# Side-chain swaps in a nanobody modeled against a Caballeronia AraC family regulator

The starting design was a 125-residue nanobody (VHH) that could not be placed with any confidence on its target, an AraC family transcriptional regulator from Caballeronia. All structures and effects described here were computed, and none was measured experimentally.

Target sequence, possibly a single domain of the protein: MSQSHFSRAFKNATGQPPHFCLTTERLKFAQSMLSEGTLPLIDVAARAGFQTQQHFTEVFHRYVGSTPRAFRLANARSKRR

Starting design: DVQLVESGGGLVQPGGSLRLSCAASGRTSGIVLTGWFRQAPGKEREFVVAIALLGGTKDAVSLEGRFTISRDNAKNTVYLQINSLRPEDTAVYYCASALPGHGPNFEDPSEYDYWGQGTLVTVSS

The two are predicted to dock like this:
């Protein structure tokens, strides 16, 4: 089954394409990496399955509400006692 | 195909608090951003605070942290807690939500696809 065919069928049943669900899973993984360590953002993007850091940053901002850098900084501050 | 209904508005005294609710129904599974805006008489609609699907929040700097957003995913409901109410907070408060594919400026009302009818908050002067 082609990706386009599956995408259309999935969208009709849920109102969202399968890409949306995969994107949220990748971003949740990215959030955990940003919270747990100091990997360079380019490496976080690659491990989360994004081809470029620029695309990762744009998508992360859209779904998370902050840039990956800002997210990491906010979590570092919140982990202080 | 997404309906938003605000509730919890009313008349309050200065220094008081209110919690507004935004209940979502319909095809809500694709919503990535929910925000609160307000419009006082004679003024343009103003961004208050927003929460993203994956947890990020942003509030308007001018509101000095008096407005806190939270979400109950089990109830498909987003809340706005307003503390230390002032007469200038008097406005109709609107809930709005967005699908993916919009730009990065979630303070911009044009970035939102669905809007509620609003709930009036009046702070006595």
């Amino acid at each position: 089954m082609s990706q386009s065919h599956f995408s259309r069928a999935f969208k009709n049943a849920t109102g969202q394409p399968p890409h949306f669900c995969l994107t949220t899973e990748r971003l949740k993984f990215a959030q955990s990496m940003l919270s747990e360590g100091t990997l360079p953002l380019i490496d976080v993007a690659a491990r989360a399955g994004f081809q470029t850091q620029q695309h990762f940053t744009e998508v992360f901002h859209r779904y998370v509400g902050s840039t990956p850098r800002a997210f990491r900084l906010a979590n570092a501050r919140s982990k202080r006692r | 195909d997404v309906q938003l209904v605000e509730s919890g508005g009313g008349l309050v005294q200065p220094g008081g608090s209110l919690r507004l609710s935004c209940a979502a129904s319909g095809r809500t599974s694709g919503i990535v951003l929910t925000g609160w805006f307000r419009q006082a008489p004679g003024k343009e609609r103003e961004f208050v605070v927003a929460i993203a699907l994956l947890g990020g929040t942003k509030d308007a700097v001018s509101l000095e942290g008096r407005f806190t957003i939270s979400r109950d995913n089990a109830k498909n409901t987003v809340y706005l807690q307003i503390n230390s109410l002032r007469p200038e907070d008097t406005a109709v408060y609107y809930c709005a939500s967005a699908l993916p594919g919009h730009g990065p400026n979630f303070e911009d009302p044009s970035e939102y696809d669905y809007w509620g009818q609003g709930t009036l908050v009046t702070v006595s002067s």

Residues are numbered sequentially along each chain, without an antibody numbering scheme. Each mutant was built from the running best and compared with it.

## G to D at position 30 and H to K at position 102

The predicted effect on binding of swapping G to D at position 30 in CDR1 and H to K at position 102 in CDR3 was essentially null. Neither D30 nor K102 held a consistent contact with the target, so the added charges apparently found no partners. The starting design remained the running best.

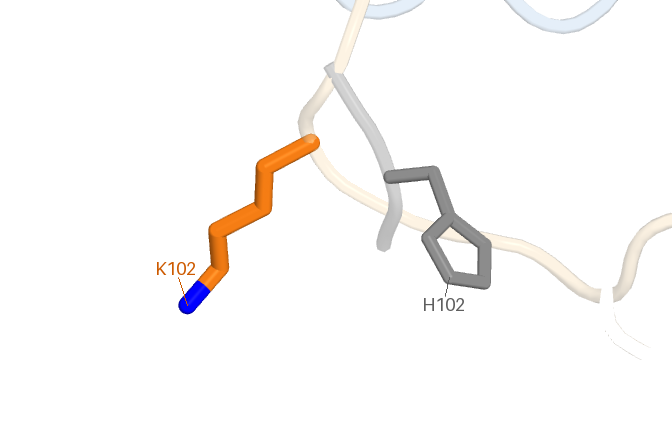
The H to K swap at position 102, with the old side chain in gray and the new one in orange; target residues, blue in close-ups, are too distant to be drawn here. In every panel, a dashed line is a polar contact in that particular model; the text goes by what most predictions agree on, which may be fewer bonds.

## A to W at position 52 and P to I at position 104

When A to W at position 52 in CDR2 and P to I at position 104 in CDR3 were modeled, the complex was greatly stabilized. The previously unplaced binder now had a defined site, with W52 lying against target Y63, V64 and G65, where a helix gives way to a loop, and I104 resting on target H61.

An indole offers a broad surface that can cover both side chains and the exposed backbone of a glycine, which alanine cannot do. Replacing proline may also have freed CDR3 to change shape. The swaps came together, so neither could be credited alone, and both were carried forward.

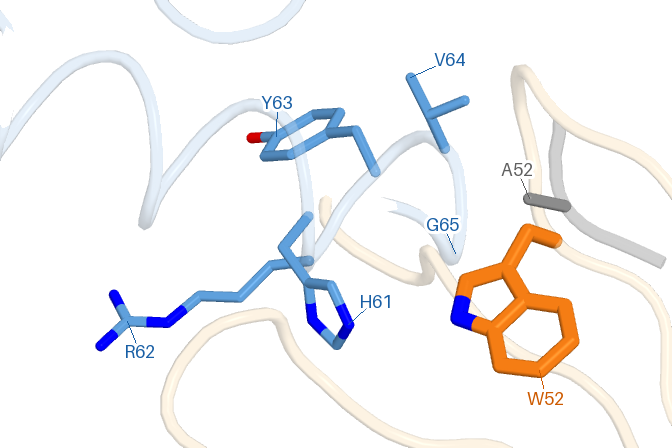
The A to W swap at position 52, with target H61, R62, Y63, V64 and G65.

## G to F at position 55 and P to I at position 100

In the model, G to F at position 55 in CDR2 and P to I at position 100 in CDR3 appeared to leave the nanobody far worse at binding. G55 had grazed target Y63 and V64, and P100 had rested on target Y63, but the mutant had no reliable placement. A phenyl ring may have been too large for the space beside the glycine, or the loop may have needed glycine's backbone freedom, although this pair could not separate the two positions. Neither swap was kept.

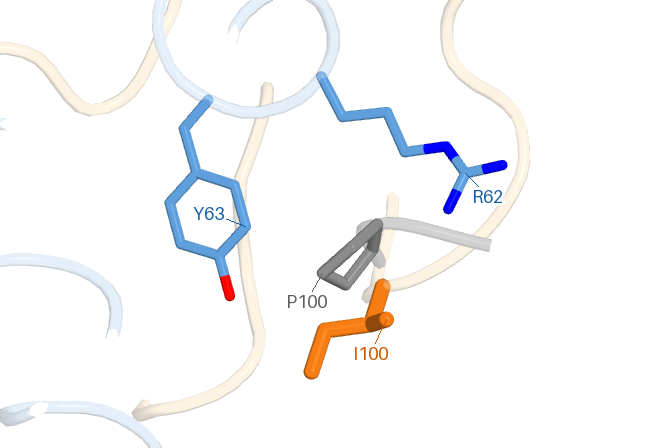
The P to I swap at position 100, overlaid on the earlier design's pose, with target R62 and Y63.

## H to K at position 102

Made alone on the running best, H to K at position 102 had a negligible predicted effect on binding. H102 had only brushed target R62, and K102 kept no lasting contact. Elsewhere, binder P100 gained packing against target F20, while binder L53 lost its packing against target Y63. The histidine side chain therefore seemed to contribute little, and the running best was unchanged.

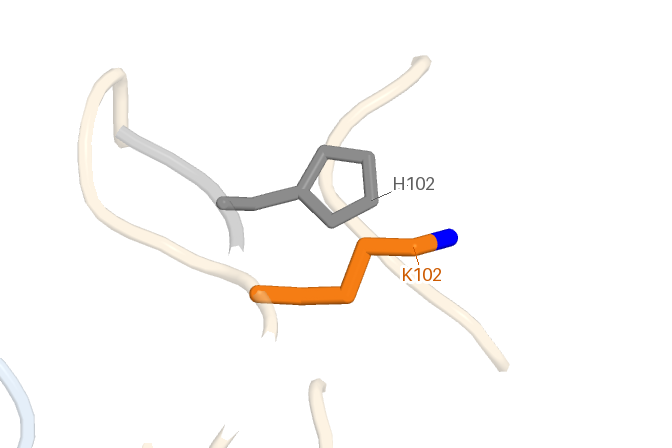
The H to K swap at position 102, with no target residue near enough to be drawn.

## G to W at position 55

When G to W at position 55 was modeled, the complex was severely destabilized. In place of glycine's light contact with target Y63 and V64, there was no dependable binding arrangement at all. As the only swap, tryptophan accounted for the loss, plausibly by crowding the target or distorting the CDR2 turn. A residue that made little contact could thus still be hard to replace, and G55 was retained.

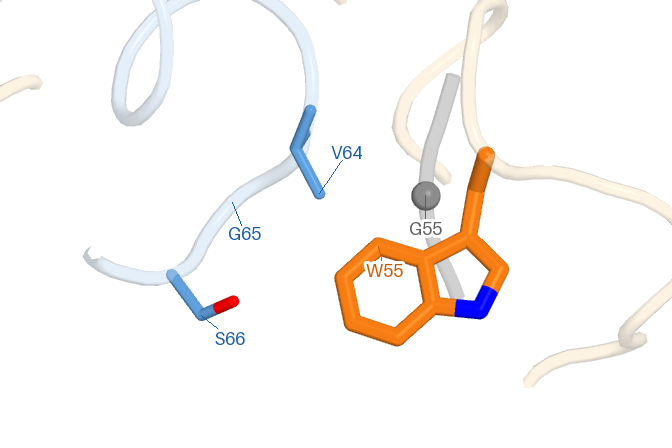
The G to W swap at position 55, overlaid on the earlier design's pose, with target V64, G65 and S66.

## V to S at position 32 and L to W at position 53

In the model, V to S at position 32 in CDR1 and L to W at position 53 in CDR2 appeared to make binding much weaker. V32 had lain against target R62 and Y63, and L53 against target F20 and Y63, whereas the mutant could not be confidently positioned. Both swaps altered the nonpolar surroundings of the same target tyrosine. Serine may have supplied too little hydrophobic surface, tryptophan too much bulk, or both. The pair was discarded.

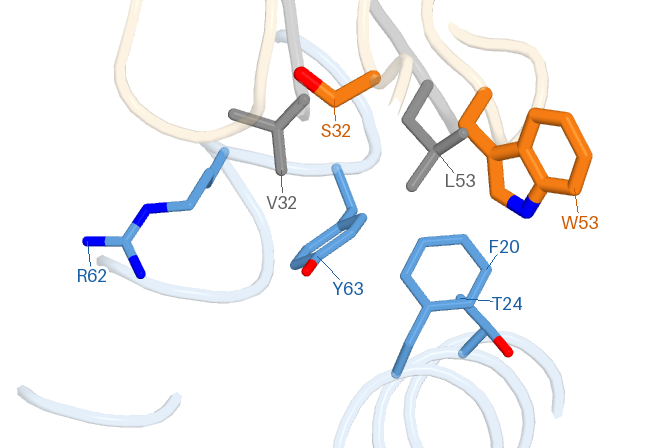
The L to W swap at position 53 and V to S swap at position 32, with target F20, T24, R62 and Y63.

## S to R at position 29 and G to E at position 101

The computed effect on binding of S to R at position 29 in CDR1 and G to E at position 101 in CDR3 was favorable. S29 had contacted target Q16, whereas R29 lay against target F20. G101 had lacked a consistent partner, while E101 lightly touched target R62. Binder H102 also gained a backbone hydrogen bond with that arginine.

Arginine's long chain and flat cationic end suit an aromatic ring, and glutamate may have complemented the positive charge of target R62. Their separate contributions were unresolved, and both swaps entered the running best.

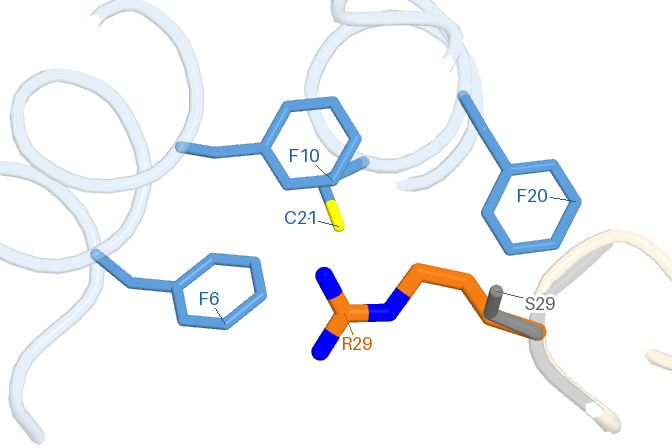
The S to R swap at position 29, with the old binder overlaid on the new pose and target F6, F10, F20 and C21 drawn.

## P to I at position 100 and I to T at position 104

When P to I at position 100 and I to T at position 104 were modeled, the stability of the complex was largely unaffected. I100 preserved proline's backbone hydrogen bond to target R62 and its packing with target Y63, and added packing against R62. I104 had leaned on target H61 and R62, but T104 only skimmed R62.

Binder V32 gained contact with target F20, and binder L53 formed a hydrogen bond with target Y63 through their backbones, while the bond from binder H102 to target R62 disappeared. These gains and losses may have balanced. Neither swap was adopted.

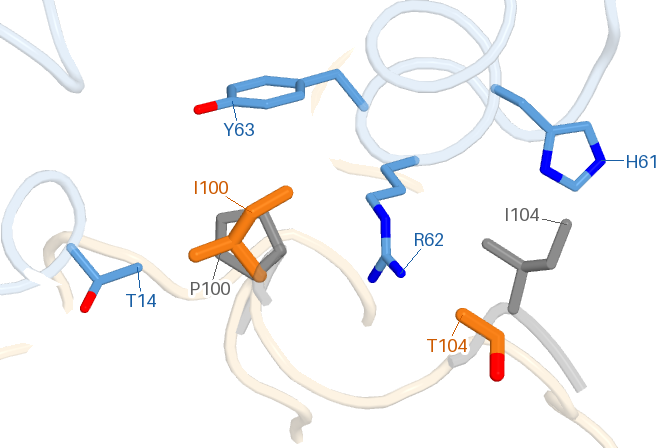
The P to I swap at position 100 and I to T swap at position 104, with target T14, H61, R62 and Y63.

## R to G at position 29 and L to I at position 54

In the model, R to G at position 29 and L to I at position 54 in CDR2 appeared to leave the nanobody worse at binding. G29 gave up arginine's contact with target F20. Like leucine, I54 sat among target T24, L27, K28, Y63 and V64 and made a backbone hydrogen bond to target Q31, but it lacked the backbone-to-backbone bond with Y63. Binder V32 picked up target F20, and binder H102 lost its bond to target R62.

Either the missing arginine or a backbone shift caused by the beta-branched isoleucine could explain the decline. R29 and L54 stayed.

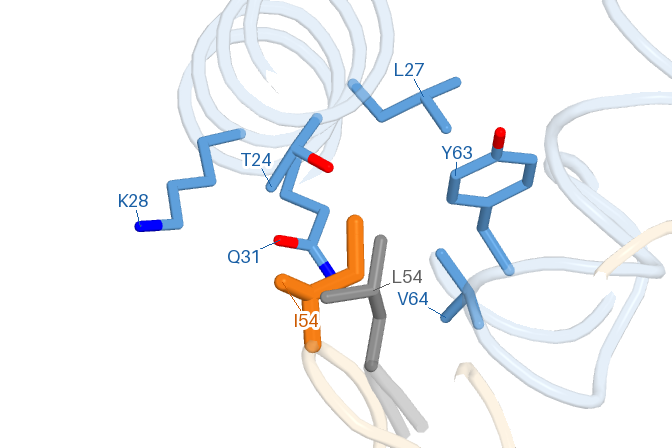
The L to I swap at position 54, with target T24, L27, K28, Q31, Y63 and V64.

## P to L at position 100

The predicted effect of P to L at position 100 on binding was neutral. Leucine reproduced proline's backbone hydrogen bond to target R62 and its packing against target Y63. Binder V32 gained contact with target F20 and binder L53 a main-chain bond with target Y63, while binder I104 no longer rested on target H61. Extra aliphatic surface at position 100 seemed to offer no net benefit, and the swap was not kept.

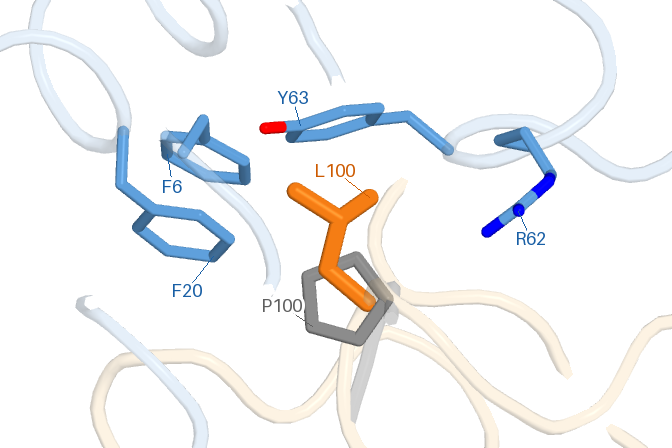
The P to L swap at position 100, with the old binder overlaid on the new pose and target F6, F20, R62 and Y63 drawn.

## I to N at position 104

When I to N at position 104 was modeled, the complex was about as stable as before. Isoleucine's packing with target H61 and R62 dwindled to a glancing contact, and binder H102 lost its backbone bond to target R62. Neither interaction therefore seemed essential. This suggested that the earlier gain from W52 and I104 owed more to the tryptophan, or to removing proline, than to isoleucine itself. The running best kept I104.

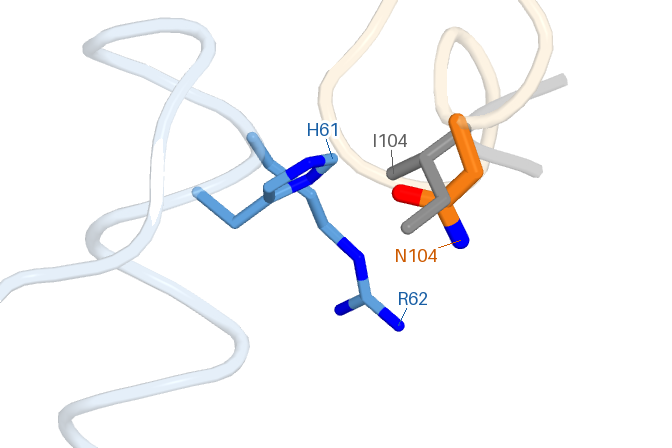
The I to N swap at position 104, with target H61 and R62.

## W to F at position 52 and E to Q at position 101

In the model, W to F at position 52 and E to Q at position 101 appeared to weaken binding. F52 retained tryptophan's contacts with target Y63, V64 and G65 and added R62. Q101 made a backbone hydrogen bond to target R62, which E101 had only grazed, and binder K58 gained a hydrogen bond to the backbone of target G65.

These added contacts did not explain the result. The smaller ring or the loss of negative charge near target R62 may have been responsible. Neither swap was carried forward.

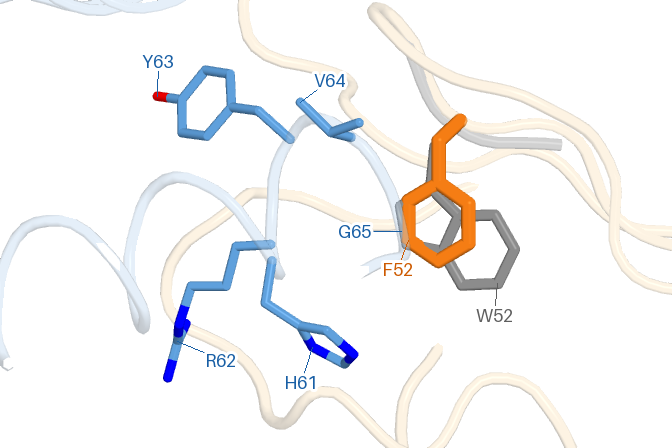
The W to F swap at position 52, with target H61, R62, Y63, V64 and G65.

## G to W at position 55 and H to S at position 102

The computed effect on binding of G to W at position 55 and H to S at position 102 was strongly unfavorable. Despite its size, W55 touched target Y63 and V64 as lightly as glycine had. S102 merely brushed target R62, without the backbone hydrogen bond made by H102. Other mutants had lost that bond at no evident cost, and W55 alone had already been damaging, so tryptophan was the likelier cause. The running best stood.

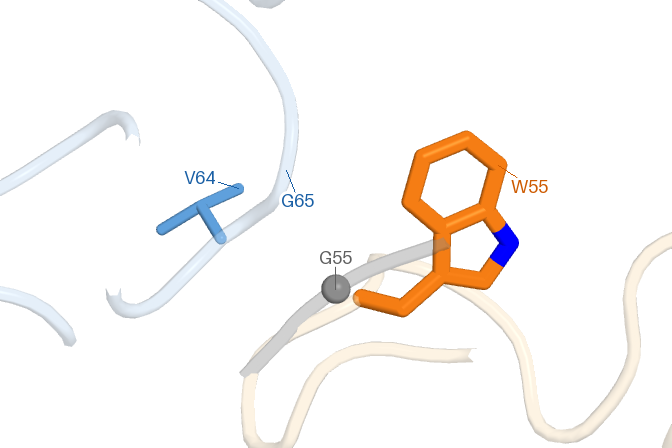
The G to W swap at position 55, with target V64 and G65.

## G to I at position 30 and G to L at position 55

When G to I at position 30 and G to L at position 55 were modeled, the complex was greatly destabilized. Position 30 traded a faint contact with target F20 for one with target Y63. L55 grazed only target V64, where glycine had also reached Y63. Nearby, binder L53 came away from target F20, and binder L54 lost its backbone bond to target Q31. Those losses were consistent with a side chain at position 55 displacing CDR2, although I30 may have contributed. Both swaps were dropped.

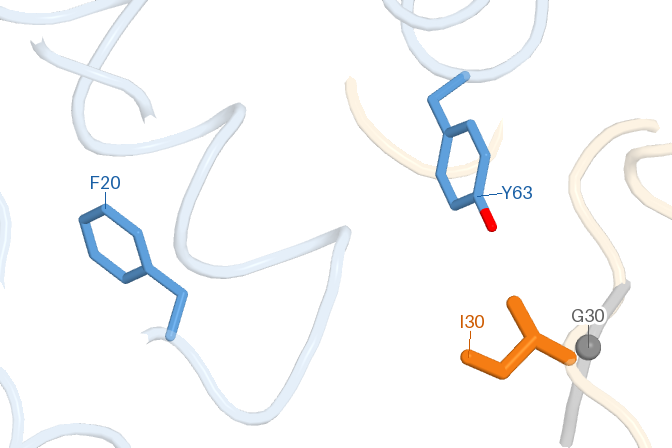
The G to I swap at position 30, with target F20 and Y63.

## P to E at position 100

In the model, P to E at position 100 appeared to leave the nanobody better at binding. E100 kept the backbone hydrogen bond to target R62 and the packing against target Y63, and added a hydrogen bond to that tyrosine. Binder H102 lost its bond to target R62.

Glutamate's methylenes can lie against a ring while its carboxylate accepts a hydrogen bond from a tyrosine hydroxyl. The side chains of proline, leucine and isoleucine offer only packing, which probably explains the difference. This mutant became the running best.

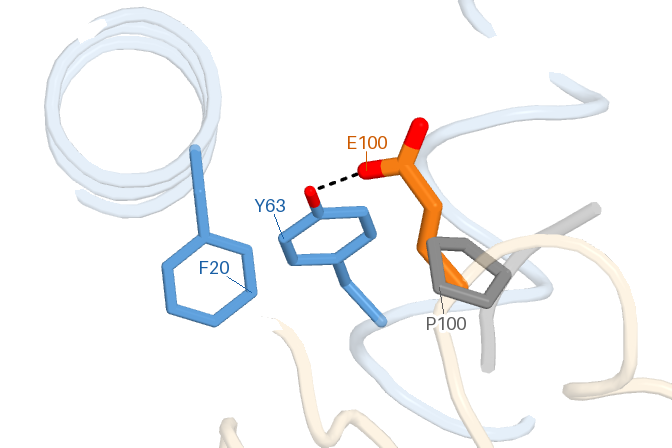
The P to E swap at position 100, with target F20 and Y63.

## I to F at position 31 and E to W at position 100

The predicted effect on binding of I to F at position 31 in CDR1 and E to W at position 100 was highly unfavorable. F31, like isoleucine, scarcely reached target F20. W100 spread across target P17, F20 and Y63 but lost glutamate's hydrogen bonds to target R62 and Y63. Broader packing apparently could not replace those bonds, though a cost from F31 was not excluded. Neither swap was kept.

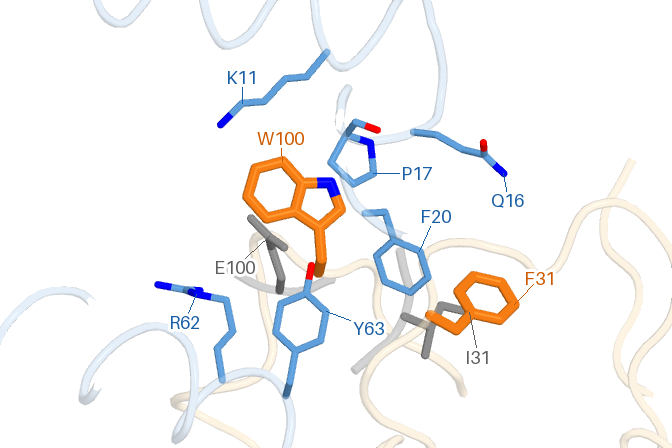
The E to W swap at position 100 and I to F swap at position 31, with target K11, Q16, P17, F20, R62 and Y63.

## The final design

The overall best design carried S to R at position 29, A to W at position 52, P to E at position 100, G to E at position 101 and P to I at position 104. It was predicted to bind far better than the starting design, and its interface was modeled with confidence.

Final design: DVQLVESGGGLVQPGGSLRLSCAASGRTRGIVLTGWFRQAPGKEREFVVAIWLLGGTKDAVSLEGRFTISRDNAKNTVYLQINSLRPEDTAVYYCASALEEHGINFEDPSEYDYWGQGTLVTVSS

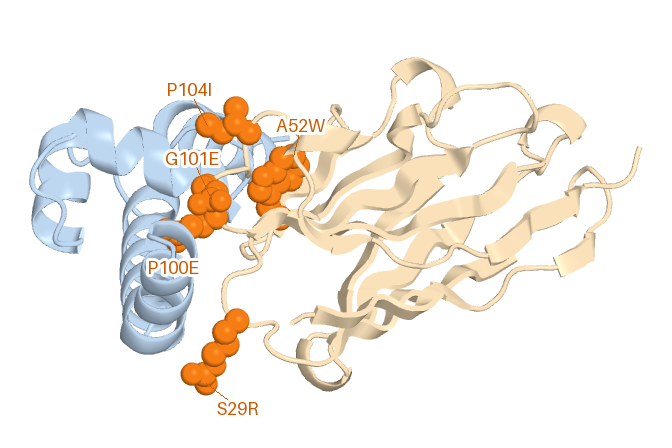
The whole final complex, with the target in pale blue, the binder in pale orange and the side chains that differ from the start as orange spheres.

## What the predictions favored

The predictions favored a binder that surrounded target Y63 and the neighboring helical surface. CDR2 carried much of the interface, with W52 covering target Y63 to G65, L53 bridging target F20 and Y63, and L54 nestled among target L27, K28, Y63 and V64. The loop's backbone also formed hydrogen bonds, from L53 and L54 to target Y63, from L54 to target Q31, and from G56 to target V64. The favored pattern was a large aromatic at position 52, leucines at 53 and 54, and glycine at 55.

In CDR3, the clearest preference was for glutamate at position 100, which both packed and hydrogen-bonded with target Y63. Binder E100 and E101 also made backbone bonds to target R62, whose charge may suit acidic neighbors, while positions 102 and 104 tolerated polar replacements. In CDR1, the long side chain of R29 covered target F20, and the small nonpolar V32 met target R62 and Y63. The preferences at binder positions 29, 32, 52, 53, 54 and 101 rested on paired swaps and were less certain.

The predictions argued most consistently against a bulky residue at binder position 55. They also disfavored mutants that disturbed the nonpolar fit around target Y63 or gave up the hydrogen bonds at binder position 100 for a larger ring.